Student: How does an antibody grip a surface where exposed valine, proline and leucine side chains lie among both acids and arginines? That is the problem posed by this target, a ferrous iron transporter FeoA-like domain-containing protein from Planctomycetaceae.

The target sequence is: MSCGLSVVPVECLQRGESGTIVDISGDDRTVHRLHEMGIRCGCQITLKRNDSPILVNIDGRDLLLRCGQAAMILVSVGTTTPLIS

The starting antibody Fv is: VH: QVQLVQSGAEVKKPGASVKVSCKASGYTFIFDAIHWVRQAPGQGLEWMGRIFTARGGTKYAPRLQDRVTMTRDTSTSTVYMELSSLRSEDTAVYYCARGDKGDFYSFAVWGQGTTVTVSS VL: DVVMTQSPLSLPVTLGQPASISCKSSQSLDDGDGYIYLNWFQQRPGQSPRRLIYKVSDRSSGVPDRFSGSGSGTDFTLKISRVEAEDVGVYYCMQSEGQLPTFGQGTRLEIK

In silico complex, binder last:
């Protein structure tokens, strides 16, 4: 309970922040296209530039994505919650 | 049912601030974007900004960014829009709106509106 | 900022006749992905806006099939095939392709 993972839309990552894709939702055609590009749950994703479109690195490959309008990609970011406050 | 319910009408004097609430129900609040749109009497719609509920990340319309603040409270599934240094031209109906599945910008659901009147 | 320009701004229509509303963007909304995030909203007197059309041509749930949308590039159209009394109101287009959604100025539809 004291250590948890934060799950956020990919647009909410900061530059250089990485995580694991845990959910992809959107219209069927957009989700299918993402799957064809190799973008699936379980992939590692790093936000490189937070523009429109956003620049990400997914499993070593740089891609431009228009998230938040065509699809919502949720990313789990691994954090160790400080126990000292 | 997905609903957005806003706080009641406000009457303010120039130079004051107003804080309007928008309470969400019928869905999982933390994976959302809530937008604010206003409409002056007899005028069109003006996008003011949005807040992502997961981390509270905001983006504001450039014309308003120095006067608008959006926040959220995940424990009550509520977002707030605060507009400061009110002027008479800020008299408007203020709406919150959200998207539907997988699209933060679709504006599929709208609140009922909150009338804010700024008069001397 | 992408400026959305609607015409006409006032549209008196005879009951049962077709109506057409134009919306033009200051820059192309086509980005090569195959989707254009151009939406249409209806605001009946005294009510909140409601979405009619999204992605240029997709009707929202509960919207009658007499409403249709079309267009590409910078030119978009909302059509009502046969206007009914309940269609009175103001119609807005909105683009959400970028980081800043922008609305057209609205078209007031009235029965003459």
């Amino acid at each position: 309970m004291s250590c948890g993972l934060s799950v956020v839309p990919v647009e909410c990552l900061q530059r250089g922040e990485s995580g694991t894709i845990v959910d992809i939702s959107g219209d069927d055609r957009t989700v299918h296209r993402l799957h064809e590009m190799g973008i699936r749950c379980g992939c590692q994703i790093t936000l490189k530039r937070n523009d429109s479109p956003i620049l990400v690195n997914i499993d070593g490959r740089d891609l431009l994505l228009r998230c938040g309008q065509a699809a919502m990609i949720l990313v789990s970011v691994g954090t160790t919650t400080p126990l000292i406050s | 049912q997905v609903q957005l319910v806003q706080s009641g009408a406000e009457v303010k004097k120039p130079g004051a601030s107003v804080k309007v609430s928008c309470k969400a129900s019928g869905y999982t609040f933390i994976f959302d974007a809530i937008h604010w749109v206003r409409q002056a009497p007899g005028q069109g719609l003006e996008w003011m900004g949005r807040i992502f509920t997961a981390r509270g990340g905001t983006k504001y319309a450039p014309r308003l960014q120095d006067r608008v603040t959006m926040t959220r409270d995940t424990s009550t599934s509520t977002v707030y829009m605060e507009l400061s240094s009110l002027r008479s031209e800020d008299t408007a109906v203020y709406y919150c709106a959200r998207g539907d599945k997988g699209d933060f910008y679709s504006f599929a659901v709208w609140g009922q509106g909150t009338t804010v009147t700024v008069s001397s | 900022d992408v400026v959305m320009t609607q015409s006409p701004l006032s549209l008196p229509v005879t009951l049962g006749q077709p109506a057409s509303i134009s919306c033009k963007s200051s820059q192309s909304l086509d980005d090569g992905d195959g989707y254009i995030y151009l939406n249409w909203f209806q605001q009946r007197p005294g009510q909140s806006p409601r979405r009619l059309i999204y992605k240029v041509s997709d009707r929202s749930s509960g919207v009658p099939d007499r409403f249709s949308g079309s267009g590409s590039g910078t030119d978009f159209t909302l059509k009502i095939s046969r206007v009914e009394a309940e269609d009175v109101g103001v119609y807005y287009c909105m683009q959400s392709e970028g980081q800043l959604p922008t609305f057209g100025q609205g078209t007031r539809l009235e029965i003459k």

Tutor: It has to cover nonpolar patches while finding partners for any charges it shields from water. All the structures and effects we discuss are computed predictions, plausible but unverified by measurement. HC and LC mark the binder's heavy and light chains, each numbered sequentially.

Student: Is the LC Tyr35Arg variant predicted to be a stronger binder than the start?

Tutor: No, weaker, so the start remains the running best. In CDR-L1, LC Tyr35 hydrogen-bonds to target Asp27 and Thr30 and rests against both, as well as Arg29. The arginine variant has no reliable pose. Losing the ring, or adding positive charge near target Arg29, may be responsible.

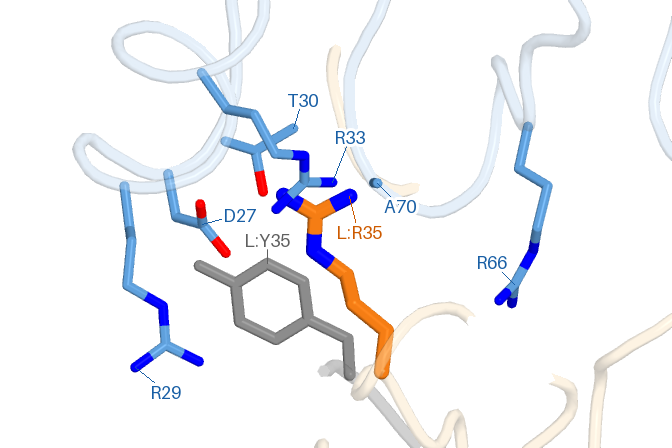
LC Tyr35Arg overlaid on the earlier pose near target Asp27, Arg29 and Thr30, with the old side chain gray, the new one orange and target residues blue. Each close-up shows one of several predicted models, with close polar atoms joined by dashes; some don't hold up in repeat predictions, and the text doesn't count them.

Student: Will HC Arg55Ser let the binder engage the target more strongly?

Tutor: No, less strongly, by prediction. HC Arg55, in CDR-H2, lies against target Val8 and Cys12, hydrogen-bonds to the Cys12 backbone and forms a salt bridge with Glu17. The serine variant cannot be placed with confidence, but a short, neutral side chain is unlikely to do all those jobs.

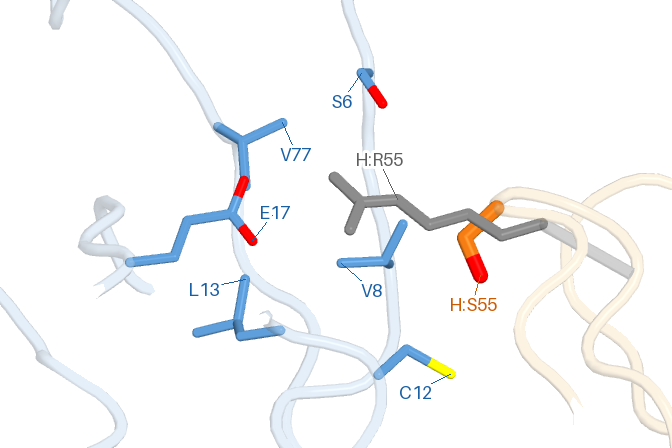
HC Arg55Ser with target Val8, Cys12 and Glu17.

Student: Any binding penalty from HC Ile30Arg?

Tutor: None; it's a predicted bonus, and this becomes the running best. Neither isoleucine nor arginine at this CDR-H1 position keeps a steady hold on the target, so the contacts don't explain the gain.

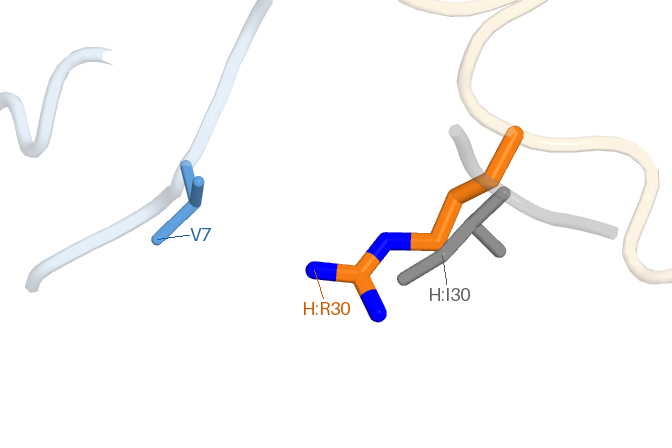
HC Ile30Arg with target Val7.

Student: Could HC Phe104His together with LC Asp31Gln weaken the interaction?

Tutor: Unlikely; the pair should strengthen it, and both are carried forward. In CDR-H3, HC Phe104 contacts target Pro9, Gly68 and Met72, with a backbone hydrogen bond to Gly68. Histidine sits against Pro9 and Ala71 and hydrogen-bonds to Glu11. LC Gln31 still touches target Arg66 but lacks the aspartate's salt bridge, and HC Gly102 loses a backbone bond to target Ala71. This variant alone can't tell us which replacement helps.

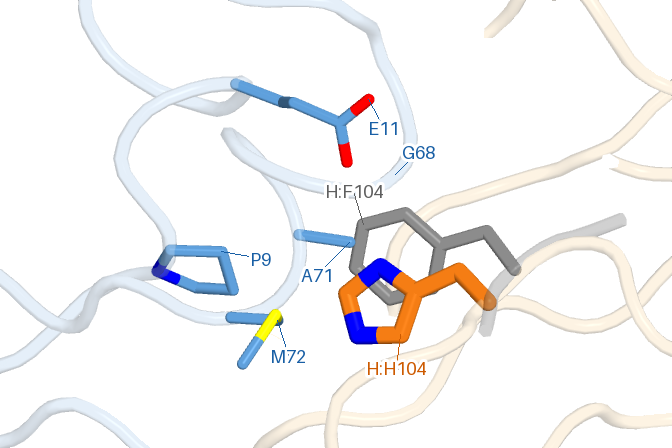
HC Phe104His with target Pro9, Glu11, Gly68 and Ala71.

Student: How's binding affected by HC Arg55Val?

Tutor: Negatively, and the predicted loss is large. No trustworthy pose emerges. Valine is nonpolar, but it has neither arginine's reach nor a group to pair with target Glu17 and the Cys12 backbone, so greasiness alone seems insufficient here.

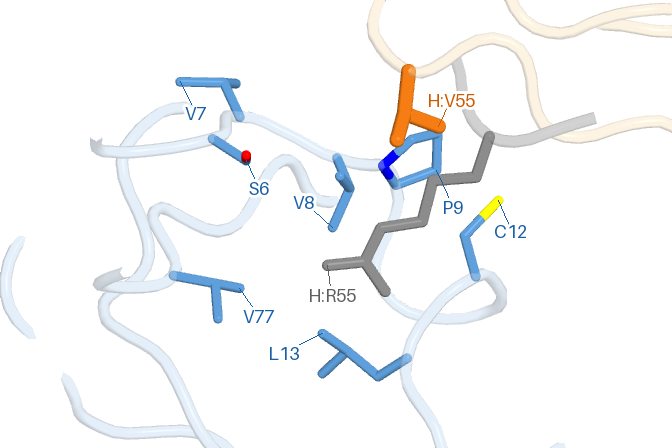
HC Arg55Val with target Val8, Pro9 and Cys12.

Student: Would HC Gly57Asn help or hurt the interaction?

Tutor: It should help, and it joins the running best. Glycine at this CDR-H2 position makes no lasting contact, whereas asparagine reaches target Cys12. A modest side chain probably fills space that glycine leaves empty.

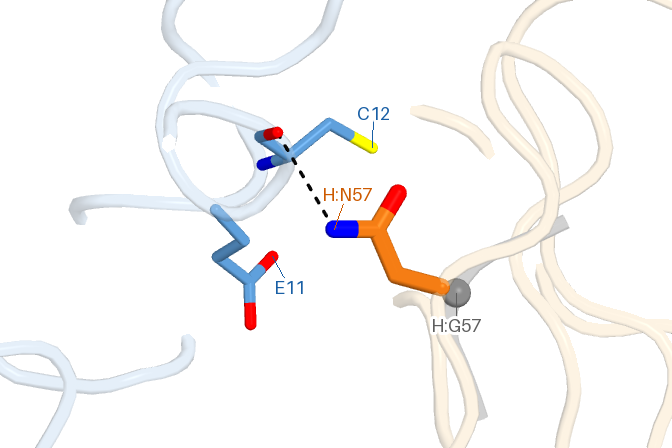
HC Gly57Asn with target Glu11 and Cys12.

Student: Is the LC Tyr35Phe variant a stronger binder than the running best?

Tutor: No, it's modelled as equivalent, so tyrosine stays. Removing the hydroxyl costs the hydrogen bonds to target Asp27 and Thr30, but the ring lies against Thr30 and Arg33, and the backbone bond to Arg66 persists. LC Leu29 also gains a backbone bond to that arginine. Set beside LC Tyr35Arg, this suggests the ring matters more than its hydroxyl.

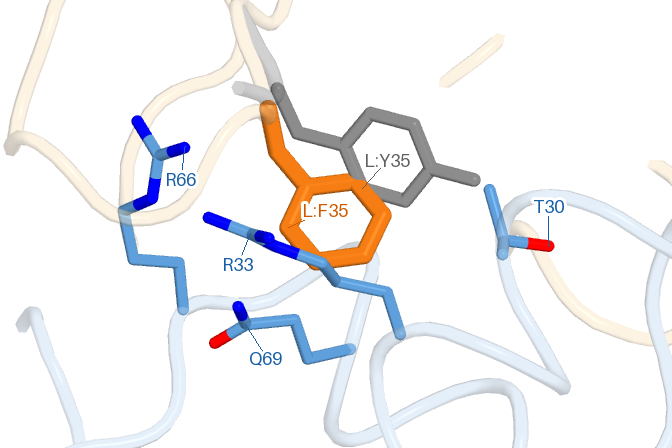
LC Tyr35Phe near target Thr30, Arg33 and Arg66, with the old binder overlaid on the new pose.

Student: Will LC Gln99Asp let the binder engage more strongly?

Tutor: No, about as strongly in the prediction, and it isn't kept. In CDR-L3, glutamine hydrogen-bonds to the backbone of target Asp51, while aspartate touches Ser52 and bonds to it through its own backbone. That looks like an even trade of polar contacts.

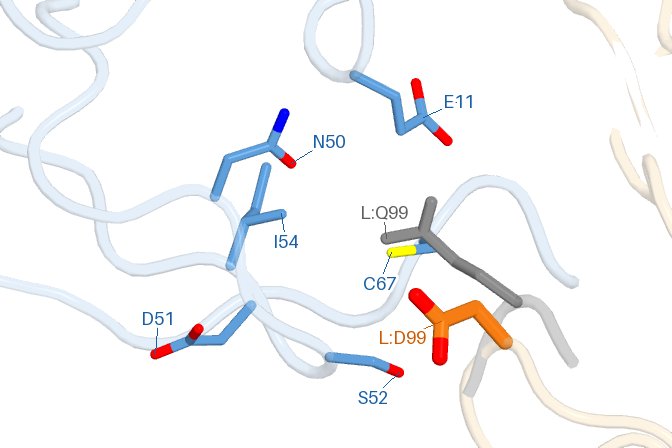
LC Gln99Asp with target Asp51 and Ser52.

Student: Any binding penalty from going back with HC His104Phe?

Tutor: None is predicted, and no bonus either, so histidine stays. Phenylalanine keeps the contact with target Pro9 but gives up Ala71 and the hydrogen bond to Glu11. That bond seems dispensable, which hints that LC Asp31Gln drives the earlier paired gain, although HC Asn57 now makes the background different.

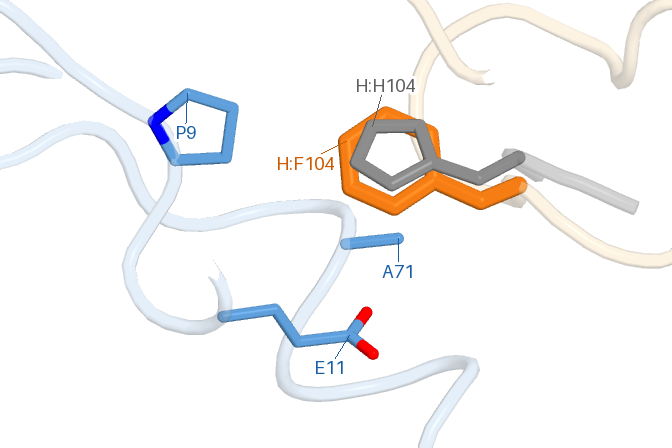
HC His104Phe with target Pro9, Glu11 and Ala71.

Student: Could HC Ala54Tyr weaken the interaction?

Tutor: Yes, it's expected to weaken it greatly. The methyl group of this CDR-H2 alanine sits against target Val8. With tyrosine there is no dependable pose to inspect, but a bulky ring may simply not fit where the two proteins come so close.

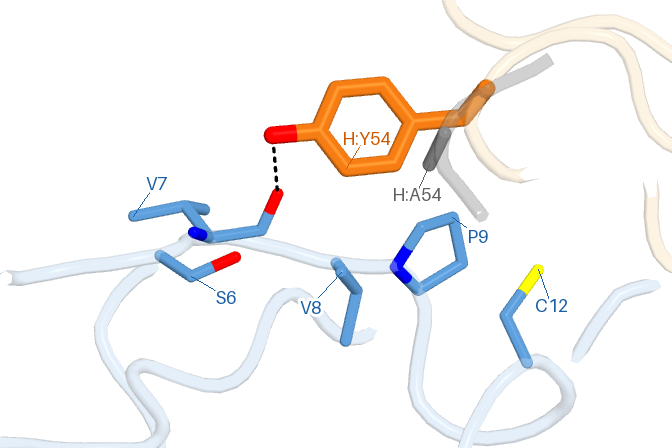
HC Ala54Tyr with target Val7, Val8 and Pro9.

Student: How's binding affected by HC Asn57Tyr with HC His104Leu?

Tutor: Very negatively, by prediction, and neither is kept. HC Tyr57 extends beyond target Cys12 to Leu13 and Gln14. HC Leu104 trades histidine's contacts for packing against target Glu11 and Gly68 and a backbone bond to Gly68. The pose shifts: LC Tyr37 and LC Ser96 pick up target Gln69, while LC Tyr37 leaves Gly68. HC Arg55 and LC Gln99 lose their bonds to the target backbone at Cys12 and Asp51, respectively. The new contacts apparently don't repay the disruption, but neither replacement can be blamed alone.

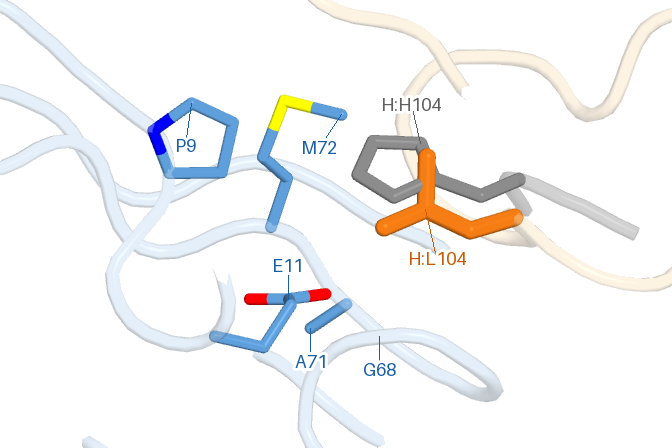
HC His104Leu with target Pro9, Glu11, Gly68 and Ala71.

Student: Would LC Glu97Gly with LC Gly98Ser help or hurt?

Tutor: They're expected to hurt, so CDR-L3 stays as it is. LC Glu97 forms a salt bridge with target Arg66, whereas glycine offers a backbone bond to Ser52. LC Gly98 grazes target Ser52 and Cys67, and serine grazes only Ser52. Target Arg66 also loses its salt bridge with LC Asp33, its bond to the LC Tyr35 backbone and its contact with LC Tyr37, gaining a bond to the LC Gln31 backbone. The unravelling of that network is a plausible cause, though the two replacements aren't separated.

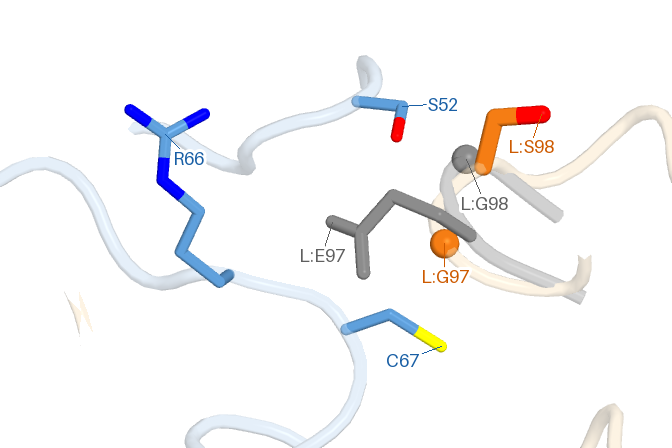
LC Glu97Gly and LC Gly98Ser with target Ser52, Arg66 and Cys67.

Student: Is the HC Arg55Gly variant a stronger binder than the running best?

Tutor: No, it's predicted to be far weaker, and its pose is uncertain. Glycine has no side chain to cover target Val8 and Cys12 or to pair with Glu17. As with serine and valine, the likely deficit is arginine's combination of length, charge and hydrogen bonding.

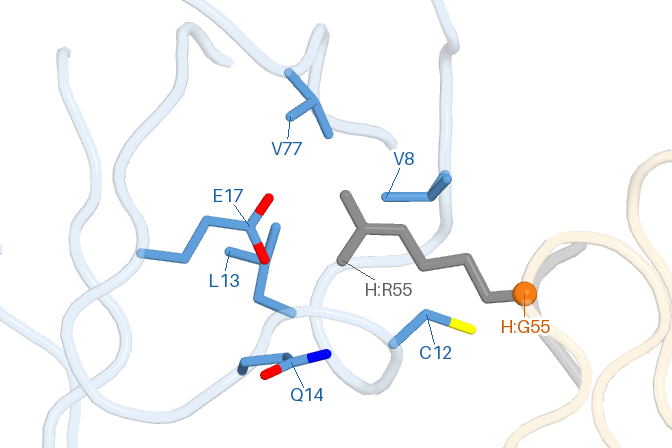
HC Arg55Gly overlaid on the earlier pose near target Val8, Cys12 and Glu17.

Student: Will HC Phe31Tyr let the binder engage more strongly?

Tutor: No, about as strongly, as modelled, so phenylalanine stays. Either ring in CDR-H1 rests on target Val7 and Leu74. Those nonpolar side chains offer a hydroxyl no partner, which may be why it adds nothing.

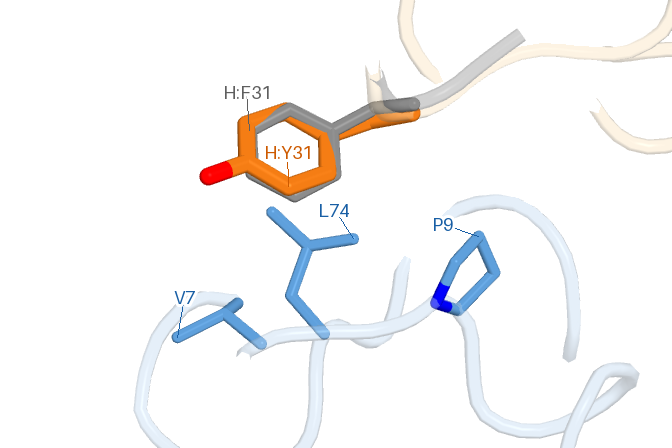
HC Phe31Tyr with target Val7, Pro9 and Leu74.

Student: Any binding penalty from HC Phe52Met?

Tutor: None; it's a computed bonus, and the running best takes it up. In CDR-H2, phenylalanine touches target Glu11 and Cys12, while methionine touches only Cys12. Meanwhile HC Gly102 regains its backbone hydrogen bond with target Ala71. A flexible, nonpolar side chain may fit against the cysteine while letting CDR-H3 settle.

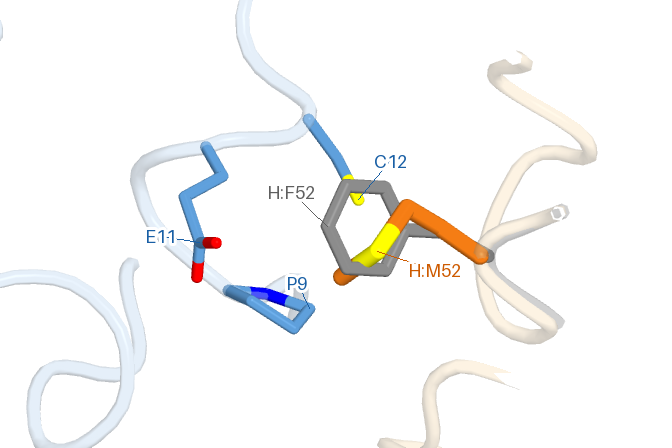
HC Phe52Met with target Pro9, Glu11 and Cys12.

Student: Could LC Gln99Gly weaken the interaction?

Tutor: Unlikely; it's predicted to stay similar, and glutamine is retained. In this background, either residue only brushes target Ser52. Elsewhere, HC Asp103 and HC Tyr105 gain contacts with target Gln69, and LC Tyr35 hydrogen-bonds to target Thr30. In exchange, HC Ala54 leaves target Val8 and HC Gly102 loses its bond to target Ala71. The changes seem to cancel.

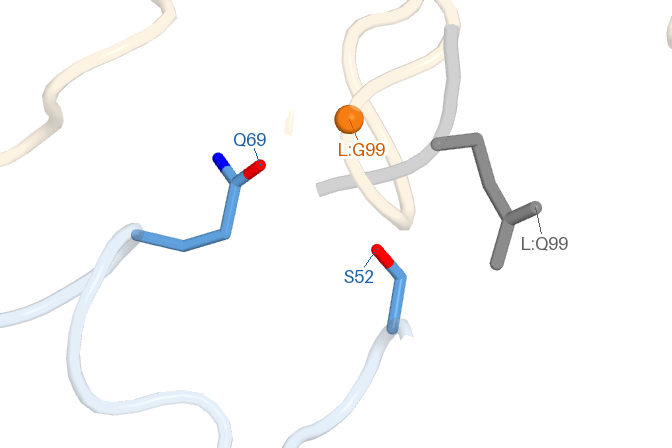
LC Gln99Gly with target Ser52 and Gln69.

Student: Which design comes out best overall?

Tutor: The one carrying HC Ile30Arg, HC Phe52Met, HC Gly57Asn, HC Phe104His and LC Asp31Gln. It's predicted to bind far better than the start, with moderate confidence in the modelled interface.

Its sequence is: VH: QVQLVQSGAEVKKPGASVKVSCKASGYTFRFDAIHWVRQAPGQGLEWMGRIMTARGNTKYAPRLQDRVTMTRDTSTSTVYMELSSLRSEDTAVYYCARGDKGDHYSFAVWGQGTTVTVSS VL: DVVMTQSPLSLPVTLGQPASISCKSSQSLDQGDGYIYLNWFQQRPGQSPRRLIYKVSDRSSGVPDRFSGSGSGTDFTLKISRVEAEDVGVYYCMQSEGQLPTFGQGTRLEIK

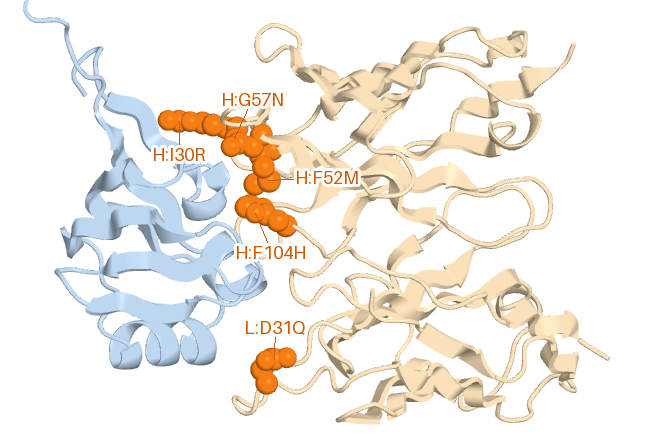
The whole final complex, with the target pale blue, the binder pale orange and side chains that differ from the start as orange spheres.

Student: So what does this target want from a binder?

Tutor: Around target Val8, Cys12 and Glu17, the predictions favor a long, positive HC Arg55, accompanied by a small HC Ala54, a flexible HC Met52 and a compact, polar HC Asn57. An aromatic ring at HC 31 covers target Val7 and Leu74, and histidine or phenylalanine at HC 104 covers target Pro9. Arginine is favored at HC 30, for no evident structural reason.

On the light chain, they favor an aromatic ring at LC 35, with LC Glu97, LC Asp33 and probably a neutral LC Gln31 surrounding target Arg66. LC 99 is tolerant. Salt bridges from HC Lys101 to target Asp23 and from LC Lys55 to target Asp27 also appear, though no variant tests them. The predictions argue against shortening HC Arg55, putting a bulky ring at HC 54 or arginine at LC 35, combining HC Tyr57 with HC Leu104, and stripping the acidic partners from target Arg66.